Biochemist: The target is a DUF1492 domain-containing protein from Intestinibacter bartlettii.

Target sequence: MKELITKIVNTKAQIQKLKYKLEELEERKLTVGSRAISNMPRSSNRTDISDIFIRIEEVQEKIIDKQIELLHLEDQLEEKIAPLKSIERIVIRYRASGLEWNDIAKLVGYSARQSRRFYDEVIKKDKLII

Starting minibinder: QRRIRSRYRAIILVALELIRFLRRQYADNPSGKSLFKKAYRLIKRLRKKYKSGNSKDARRELVQLLRELIALASQ

In silico complex, binder last:
Amino acid sequence: MKELITKIVNTKAQIQKLKYKLEELEERKLTVGSRAISNMPRSSNRTDISDIFIRIEEVQEKIIDKQIELLHLEDQLEEKIAPLKSIERIVIRYRASGLEWNDIAKLVGYSARQSRRFYDEVIKKDKLII
Amino acid sequence: QRRIRSRYRAIILVALELIRFLRRQYADNPSGKSLFKKAYRLIKRLRKKYKSGNSKDARRELVQLLRELIALASQ
């Protein structure tokens, strides 16, 4: 279970990085498009626009693939946590969202230490299942 | 053809965000579990169809997925 949670957090982080890259590329597209509007005739301007569109498509394809993988991983997590107590499922889902223990505590109404205890007991029980 | 693929790519991205949002809202709802697995399989199939250029069938399947997700949200 701990490995699955780590993979979910890492996949979400990878998606966020790709989204930042996409935002950067969209800003570059606007800049190149503004040059075309201002009538700045450079032969590289047409090539730059085509390259930007290709890069945007590549990043979008990667985001889609990662989101599909994330759906699968989240389905696997829900299957593993289904027999757990309600508070344990909630803590696991927040941890898989990448939240720090202090933030989880605020959301669930327990201390950070107690929220971590719920998690640690779940991981301990999961390791005993072979 | 490129414009069509770009439009469906954007729609798939929106559908994925919607599925994940609804999963968070209905995580403990028993009627939702099979729908989310079905949504996963459908999204994978839609992605293959978009890559192959079969946009009409892909559009029909996407509309059906959205209808099923809306029905879940109406419970």
């Amino acid at each position: 279970m701990k490995e699955l949670i780590t993979k979910i957090v890492n996949t979400k982080a990878q998606i966020q990085k790709l989204k930042y890259k996409l935002e950067e590329l969209e800003e570059r597209k606007l800049t190149v498009g503004s040059r075309a509007i201002s009538n700045m005739p450079r032969s590289s301007n047409r090539t730059d626009i085509s390259d930007i569109f290709i890069r945007i498509e590549e990043v979008q394809e990667k985001i889609i693939d990662k989101q599909i993988e994330l759906l699968h991983l989240e389905d696997q997590l829900e299957e593993k946590i289904a027999p757990l107590k309600s508070i344990e499922r909630i803590v696991i889902r927040y941890r898989a969202s990448g939240l720090e223990w202090n933030d989880i505590a605020k959301l669930v109404g327990y201390s950070a230490r107690q929220s971590r205890r719920f998690y640690d007991e779940v991981i301990k029980k999961d390791k005993l299942i072979i | 053809q490129r414009r069509i693929r770009s439009r469906y790519r954007a729609i798939i991205l929106v559908a994925l965000e919607l599925i994940r949002f609804l999963r968070r809202q209905y995580a403990d709802n028993p009627s939702g579990k099979s729908l989310f697995k079905k949504a996963y399989r459908l999204i994978k199939r839609l992605r293959k169809k978009y890559k192959s250029g079969n946009s009409k069938d892909a559009r029909r399947e996407l509309v059906q997925l959205l209808r099923e997700l809306i029905a879940l949200a109406s419970q």

Structural biologist: All the structures and binding outcomes we discuss come from computation rather than measurement.

Biochemist: Binder Arg9, in the first helix, lies against target Glu57, Glu61 and Ile64, with a salt bridge to Glu61 and a hydrogen bond to Gln60. Is binding lost with Arg9 to Met?

Structural biologist: Yes, predicted binding declines. Methionine still packs against target Gln60, Glu61 and Ile64, but it cannot replace the polar bonds, which probably matter on this acidic patch.

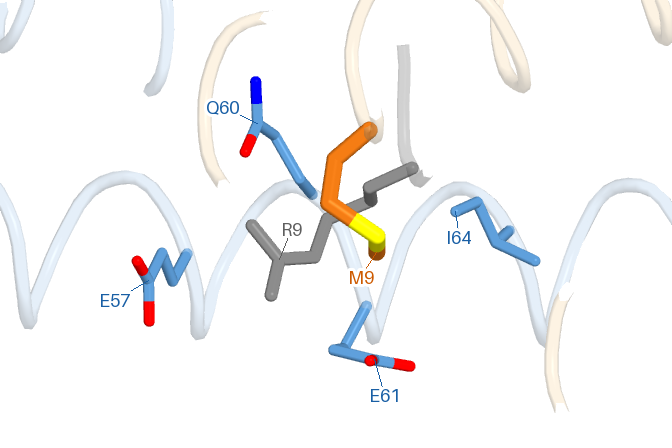
Arg9 to Met beside target Glu57, Gln60, Glu61 and Ile64, with the old side chain gray, the new one orange and target residues blue. Here and below, any dashes link polar atoms that lie close in one sampled model; a bond that most other predictions lack is treated as absent in the text.

Biochemist: Binder Lys51, in the second helix, only grazes target Glu61. How would you describe the impact of Lys51 to Ala?

Structural biologist: Negative, the predictions say. Alanine makes no lasting contact. So faint an original contact hardly explains the decline, though removing positive charge near an acidic surface may contribute.

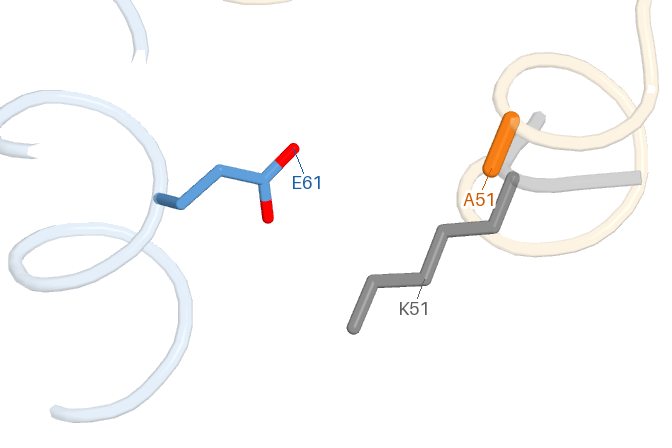
Lys51 to Ala near target Glu61.

Biochemist: Binder Arg23 bonds to target Glu74 and the Leu71 backbone. In the following loop, Ala27 touches target Arg93, and Asp28 pairs with target Arg89 and Arg93. Should I prioritize Arg23 to Asp, Ala27 to Arg and Asp28 to Ser together?

Structural biologist: No, predicted binding falls sharply. Arg27 finds a salt bridge to target Asp75, but Asp23 and Ser28 hold on to nothing. The lost charge pairs probably outweigh the new one.

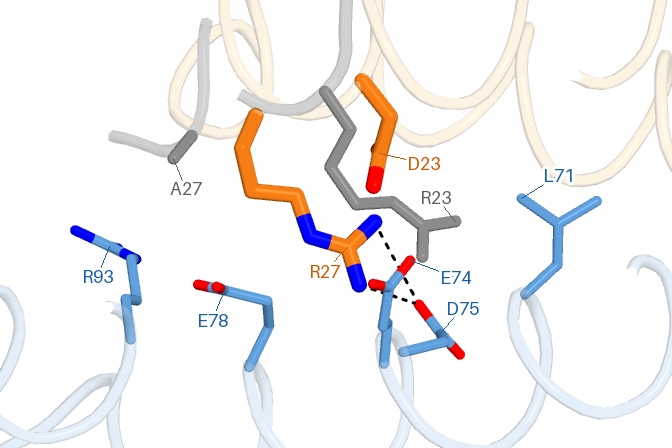
Ala27 to Arg and Arg23 to Asp, with target Leu71, Glu74, Asp75, Glu78 and Arg93.

Biochemist: Binder Arg2 pairs with target Glu57, Ala27 touches target Arg93, and Lys33 has no steady partner. Is binding lost with Arg2 to Asn, Ala27 to Gly and Lys33 to Glu?

Structural biologist: Yes, it is predicted to drop steeply, and the binder has no reliable placement. Less positive charge and a floppier loop could both hurt, but their effects can't be separated.

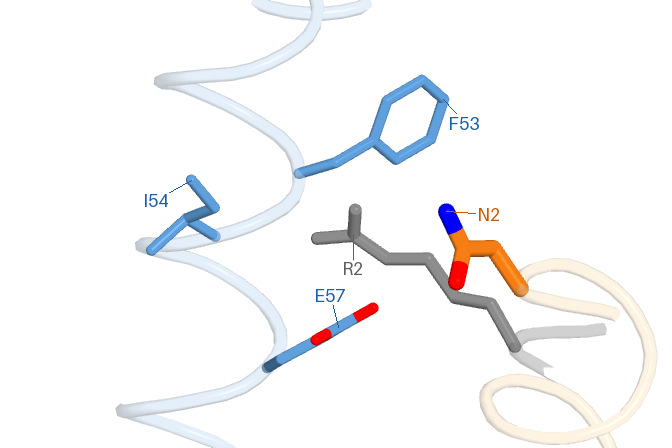
Arg2 to Asn near target Phe53, Ile54 and Glu57.

Biochemist: Binder Leu16 rests on target Ile64, Gln67 and Leu71, Asp28 pairs with target Arg89 and Arg93, and Lys37 with target Glu79. What is the impact of Leu16 to Gln, Asp28 to Trp and Lys37 to Arg?

Structural biologist: Strongly negative, by prediction, with no trustworthy complex. A polar amide on a hydrophobic patch and the loss of the loop's acid are both plausible causes.

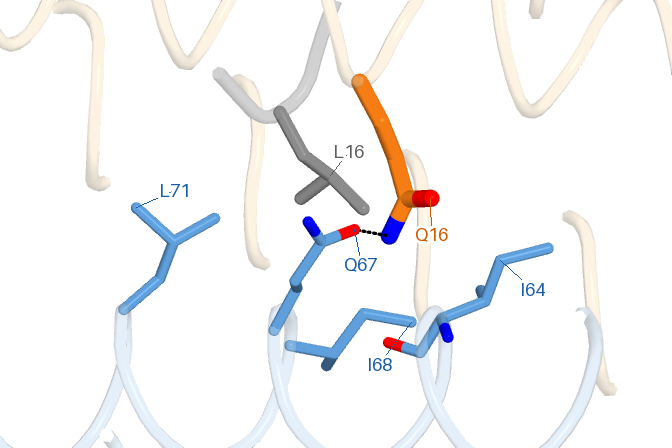
Leu16 to Gln with target Ile64, Gln67, Ile68 and Leu71.

Biochemist: Binder Arg47, in the second helix, forms salt bridges with target Glu61 and Asp65 and lies across Ile64 and Ile68. Should I prioritize Arg47 to Asn?

Structural biologist: Yes, predicted binding rises greatly, and this variant becomes the incumbent, the design to beat. Asparagine keeps the isoleucine packing and hydrogen-bonds to target Asp65, while binder Tyr50 gains hydrogen bonds to target Glu57 and Glu61. The shorter side chain may let the helix settle better, which could be worth more than the salt bridges.

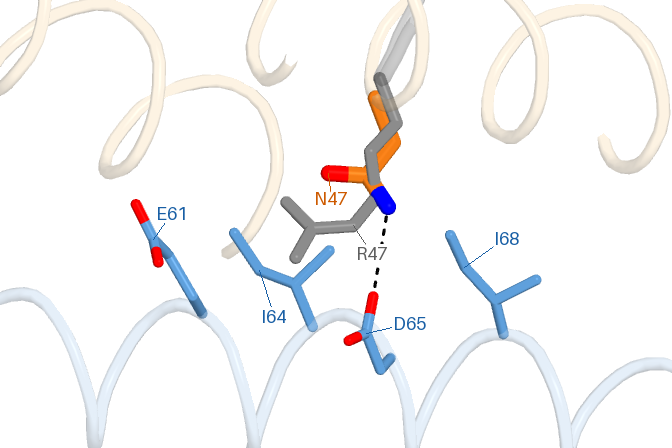
Arg47 to Asn with target Glu61, Ile64, Asp65 and Ile68.

Biochemist: Binder Tyr40 sits against target Ile68, Leu71 and His72. Is binding lost with Tyr40 to Phe?

Structural biologist: No, it's preserved in the model, and the incumbent stays. Phenylalanine touches the same residues, suggesting that the ring does the work and the hydroxyl is dispensable.

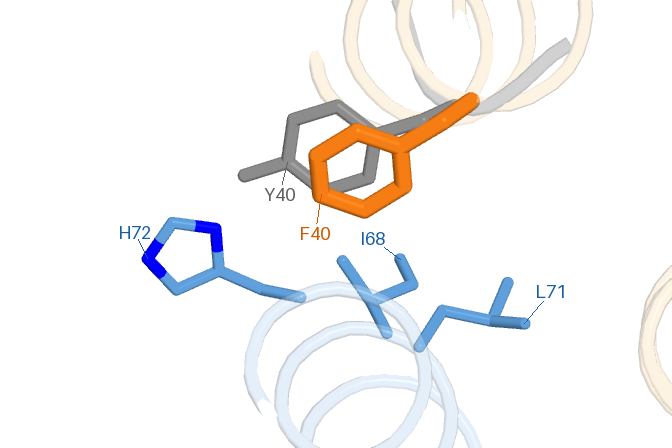
Tyr40 to Phe with target Ile68, Leu71 and His72.

Biochemist: Binder Leu13 contacts target Gln60, Ile63 and Ile64, Ala27 touches target Arg93, and Asn47 bonds to target Asp65. How would you describe the impact of Leu13 to Ile, Ala27 to Leu and Asn47 to Tyr?

Structural biologist: Very negative, most likely, going by the model. Ile13 keeps its packing and Leu27 adds target Glu78, but Tyr47 lacks the Asp65 hydrogen bond. That loss and the ring's bulk are suspects, though nothing here isolates them.

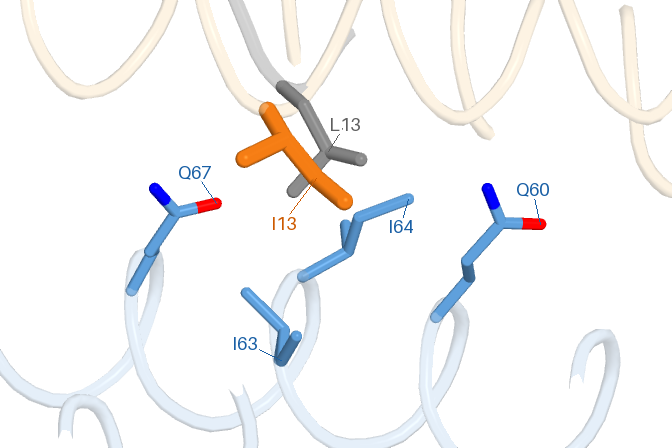
Leu13 to Ile with target Gln60, Ile63, Ile64 and Gln67.

Biochemist: Should I prioritize Leu13 to Ile alone, where the leucine covers target Gln60, Ile63 and Ile64?

Structural biologist: No, predicted binding falls. Isoleucine misses target Ile63 here. It branches closer to the backbone, which may make its reach depend on how the helix sits.

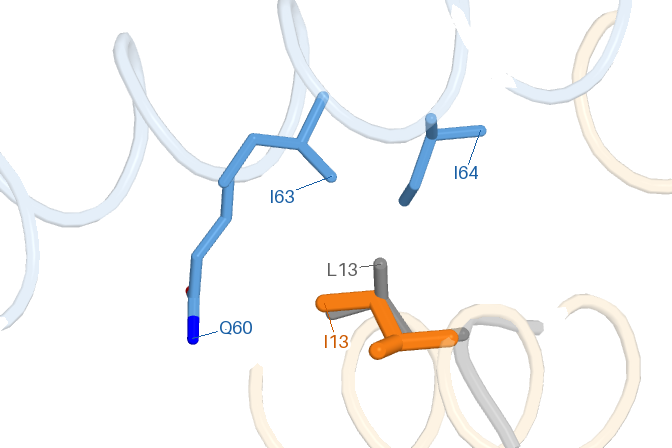
Leu13 to Ile with target Gln60, Ile63 and Ile64.

Biochemist: In the incumbent, binder Leu16 nestles among target Ile64, Gln67, Ile68 and Leu71. Is binding lost with Leu16 to Ala?

Structural biologist: Yes, modelled binding declines. Alanine reaches only target Gln67, presumably leaving the hydrophobic center of the interface underfilled.

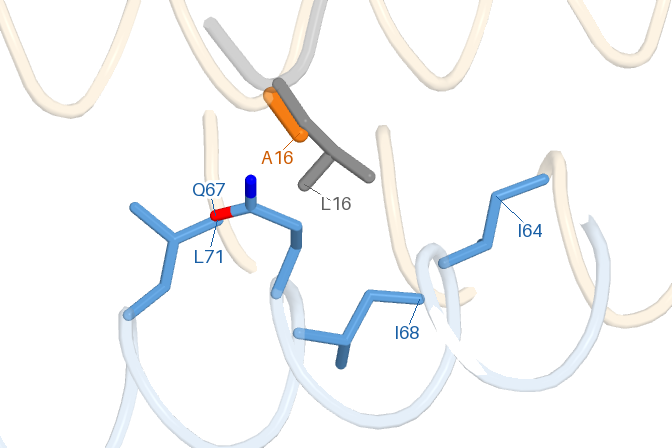
Leu16 to Ala with target Ile64, Gln67, Ile68 and Leu71.

Biochemist: Binder Glu17 bonds to target Lys19 and Gln67, Arg23 to the target's Leu71 backbone, and Asn47 to target Asp65. What is the impact of Glu17 to Asp, Arg23 to Lys and Asn47 to Met?

Structural biologist: The computed effect is severely negative, and the docking becomes uncertain. The first two mutations keep charge but shorten reach, and methionine gives up the amide, so several polar bonds may fail together.

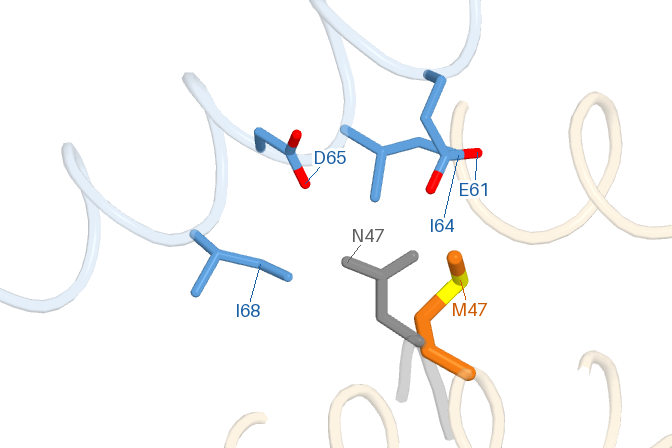
Asn47 to Met with target Glu61, Ile64, Asp65 and Ile68.

Biochemist: Binder Arg20 lies on target Leu70 and Leu71, close to the similarly charged Lys12. Binder Ala27 touches target Arg93, and Ile43 meets target Ile68. Should I prioritize Arg20 to Asp, Ala27 to Met and Ile43 to Tyr?

Structural biologist: No, predicted binding plunges, with no dependable binding mode. Aspartate favors helices poorly and tyrosine could crowd target Ile68, but either explanation is a guess.

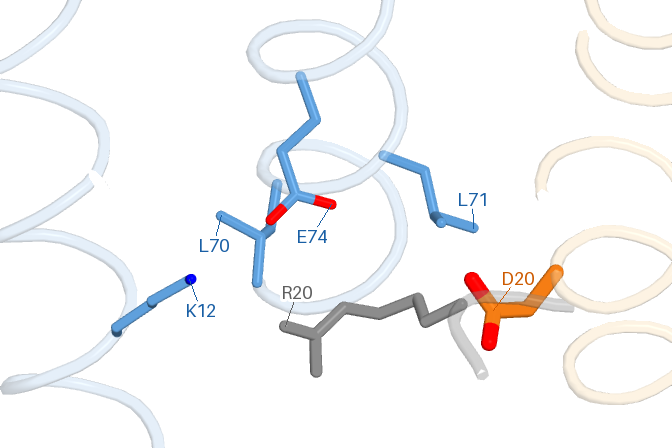
Arg20 to Asp with target Lys12, Leu70, Leu71 and Glu74.

Biochemist: Is binding lost with just Ala27 to Leu, at the binder's loop contact with target Arg93?

Structural biologist: No, it's expected to hold, and the incumbent stays. Leucine keeps target Arg93 and adds Glu78. Extra hydrophobic bulk probably earns little among charged side chains at the interface's edge.

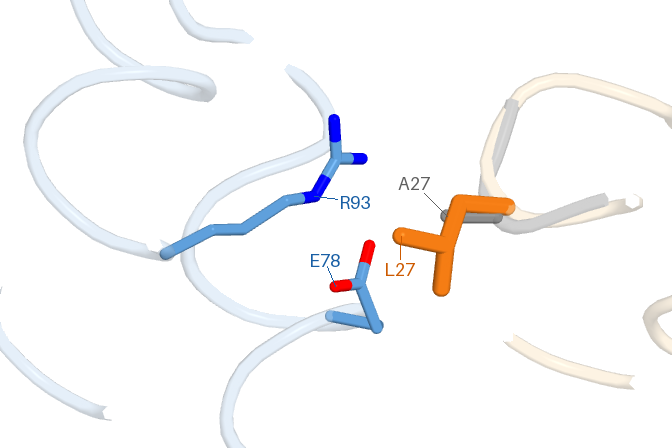
Ala27 to Leu with target Glu78 and Arg93.

Biochemist: Binder Arg9 now bonds to target Glu57 and Gln60, Ile12 rests on target Ile64, and Glu17 bonds to target Lys19 and Gln67. How would you describe the impact of Arg9 to Tyr, Ile12 to Arg and Glu17 to Asp?

Structural biologist: Heavily negative in the prediction, which yields no convincing complex. Losing Arg9 hurt before, and a long, charged side chain against target Ile64 may compound that, though the blame can't be divided.

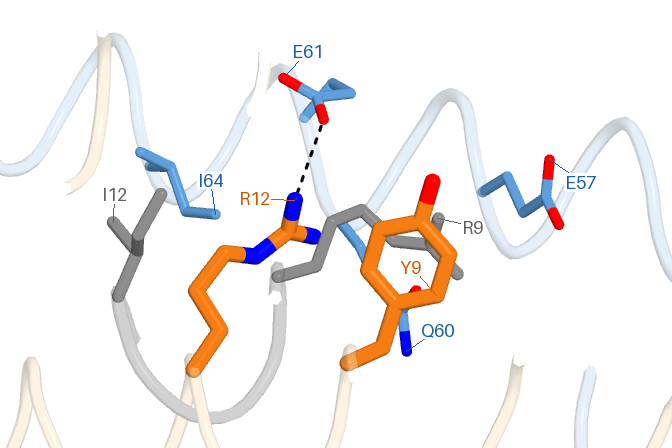
Arg9 to Tyr and Ile12 to Arg, with target Glu57, Gln60, Glu61 and Ile64.

Biochemist: Binder Ile12 touches target Ile64, Arg20 lies on target Leu70 and Leu71 near Lys12, and Val63, in the third helix, has no steady target contact. Should I prioritize Ile12 to Ala, Arg20 to Glu and Val63 to Lys?

Structural biologist: Yes, predicted binding rises, and all three carry forward in the new incumbent. Ala12 still meets target Ile64, and Lys63 stays clear of the target. Glu20 removes the repulsion with target Lys12, but gives up the leucine packing and sits near target Glu74, another like charge. The contacts don't clearly explain the gain, and no single mutation can claim it.

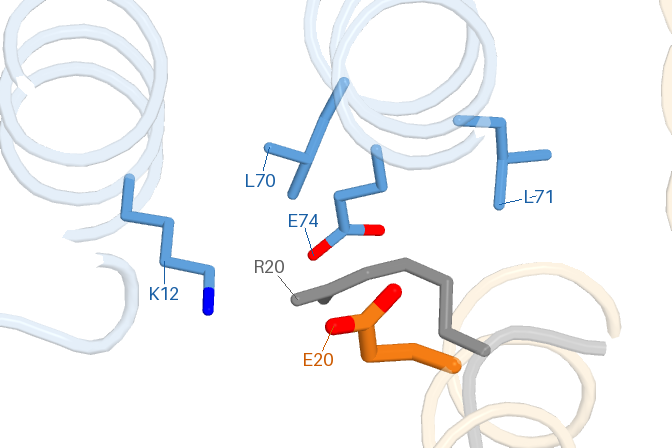
Arg20 to Glu with target Lys12, Leu70, Leu71 and Glu74.

Biochemist: In this incumbent, binder Leu13 still covers target Gln60, Ile63 and Ile64. Is binding lost with Leu13 to Ile now?

Structural biologist: No, this time predicted binding is preserved, and the incumbent stays. Isoleucine retains target Ile63, and its backbone hydrogen-bonds to target Gln67. Its fit seems to depend on the surrounding residues.

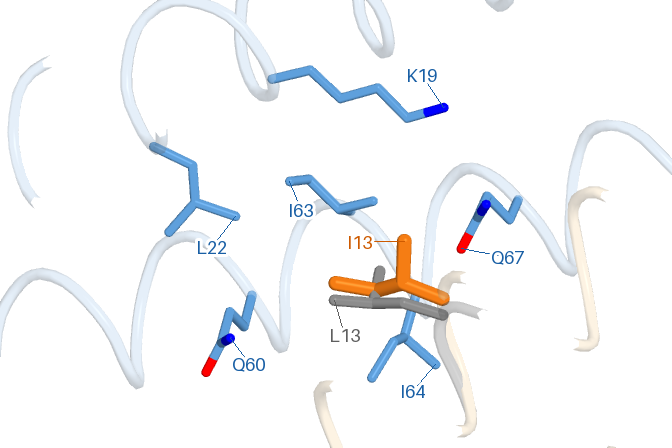
Leu13 to Ile with target Lys19, Leu22, Gln60, Ile63, Ile64 and Gln67.

Biochemist: Binder Lys44 leans on target Ile68. What is the impact of Lys44 to Glu?

Structural biologist: Negligible, by prediction, so the lysine stays. Glutamate leans on the same isoleucine, which suggests the contact uses the side chain's carbon stem, whatever the charge at its tip.

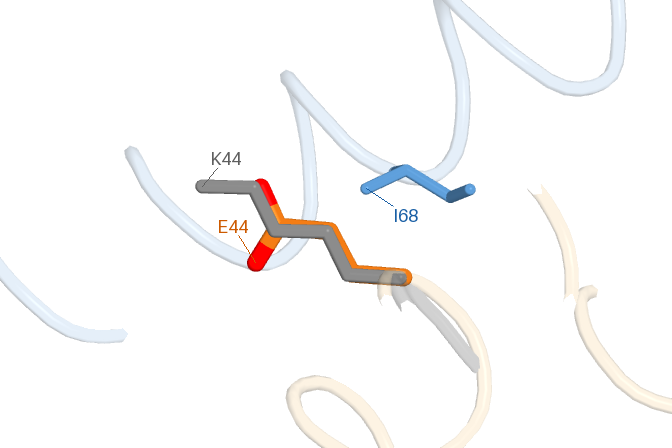
Lys44 to Glu with target Ile68.

Biochemist: Binder Leu13 covers target Gln60, Ile63 and Ile64, Leu16 meets target Ile64, Gln67 and Ile68, and Ala27 touches target Arg93. Should I prioritize Leu13 to Ile, Leu16 to Ala and Ala27 to Leu together?

Structural biologist: No, predicted binding falls a long way. The binder shifts, and none of the mutated residues keeps a steady contact. Ile13 was tolerated in this incumbent and Leu27 in the previous one, so suspicion falls on Ala16.

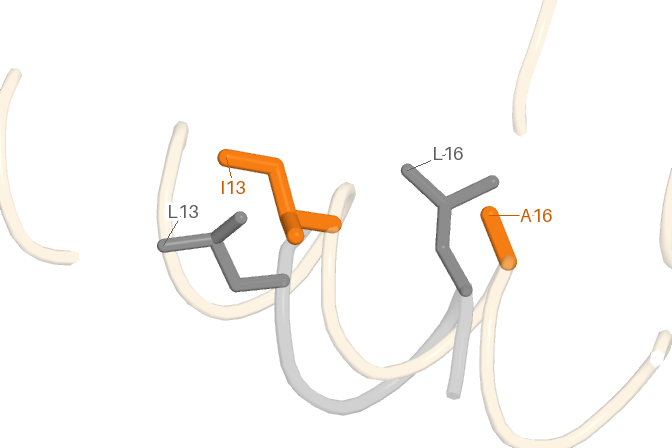
Leu13 to Ile and Leu16 to Ala, with the old binder laid onto the new pose and no target residue close enough to draw.

Biochemist: Is binding lost with Leu16 to Ala alone, at that same contact with target Ile64, Gln67 and Ile68?

Structural biologist: Yes, predicted binding declines drastically, and no credible pose remains. This mutation is enough by itself, and it costs more than it did before. With binder Ile12 and Arg20 replaced, Leu16 may bear more of the hydrophobic packing.

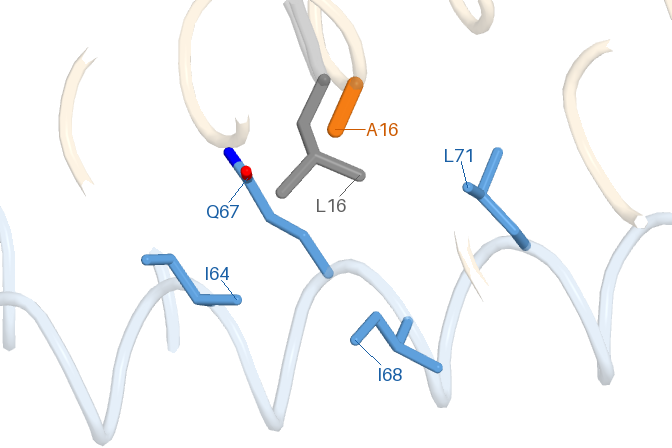
Leu16 to Ala with target Ile64, Gln67, Ile68 and Leu71.

Biochemist: Which design is best overall?

Structural biologist: The incumbent carrying Arg47 to Asn, Ile12 to Ala, Arg20 to Glu and Val63 to Lys. Its interface is modelled with confidence, and its predicted binding is far better than the starting design's.

Final sequence: QRRIRSRYRAIALVALELIEFLRRQYADNPSGKSLFKKAYRLIKRLNKKYKSGNSKDARRELKQLLRELIALASQ

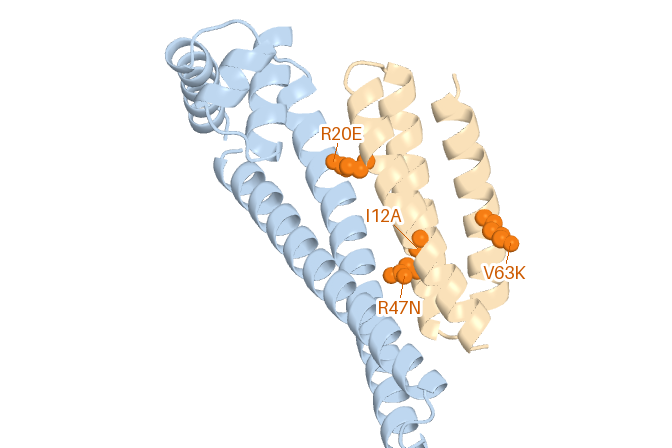
The final complex, with the target pale blue, the binder pale orange and side chains that differ from the start as orange spheres.

Biochemist: So what does this target want from a binder?

Structural biologist: The predictions favor hydrophobic cover for the helical strip of target Ile63, Ile64, Ile68 and Leu71. On the binder, that means leucine at 16 above all, preferably leucine at 13, and an aromatic ring at 40, with Ile19 covering target Leu71.

Around that core, they favor polar side chains of suitable length. Binder Arg9 faces target Glu57 and Gln60, and a compact asparagine at 47 meets target Asp65, with binder Tyr50 bonding to target Glu61 and Lys51 to Asp65. The best design also pairs binder Glu17 with target Lys19, Arg23 with Glu74 and Glu78, and Asp28 with Arg89 and Arg93, although these positions were only changed in combinations.

On the binder, the predictions argue against shrinking Leu16, replacing Arg9 or Lys51 with nonpolar residues and, less certainly, putting a large side chain at 47. Leucine at 27 and charge reversal at 44 offer no expected gain, and a salt bridge is not automatically worth keeping if a shorter residue fits better.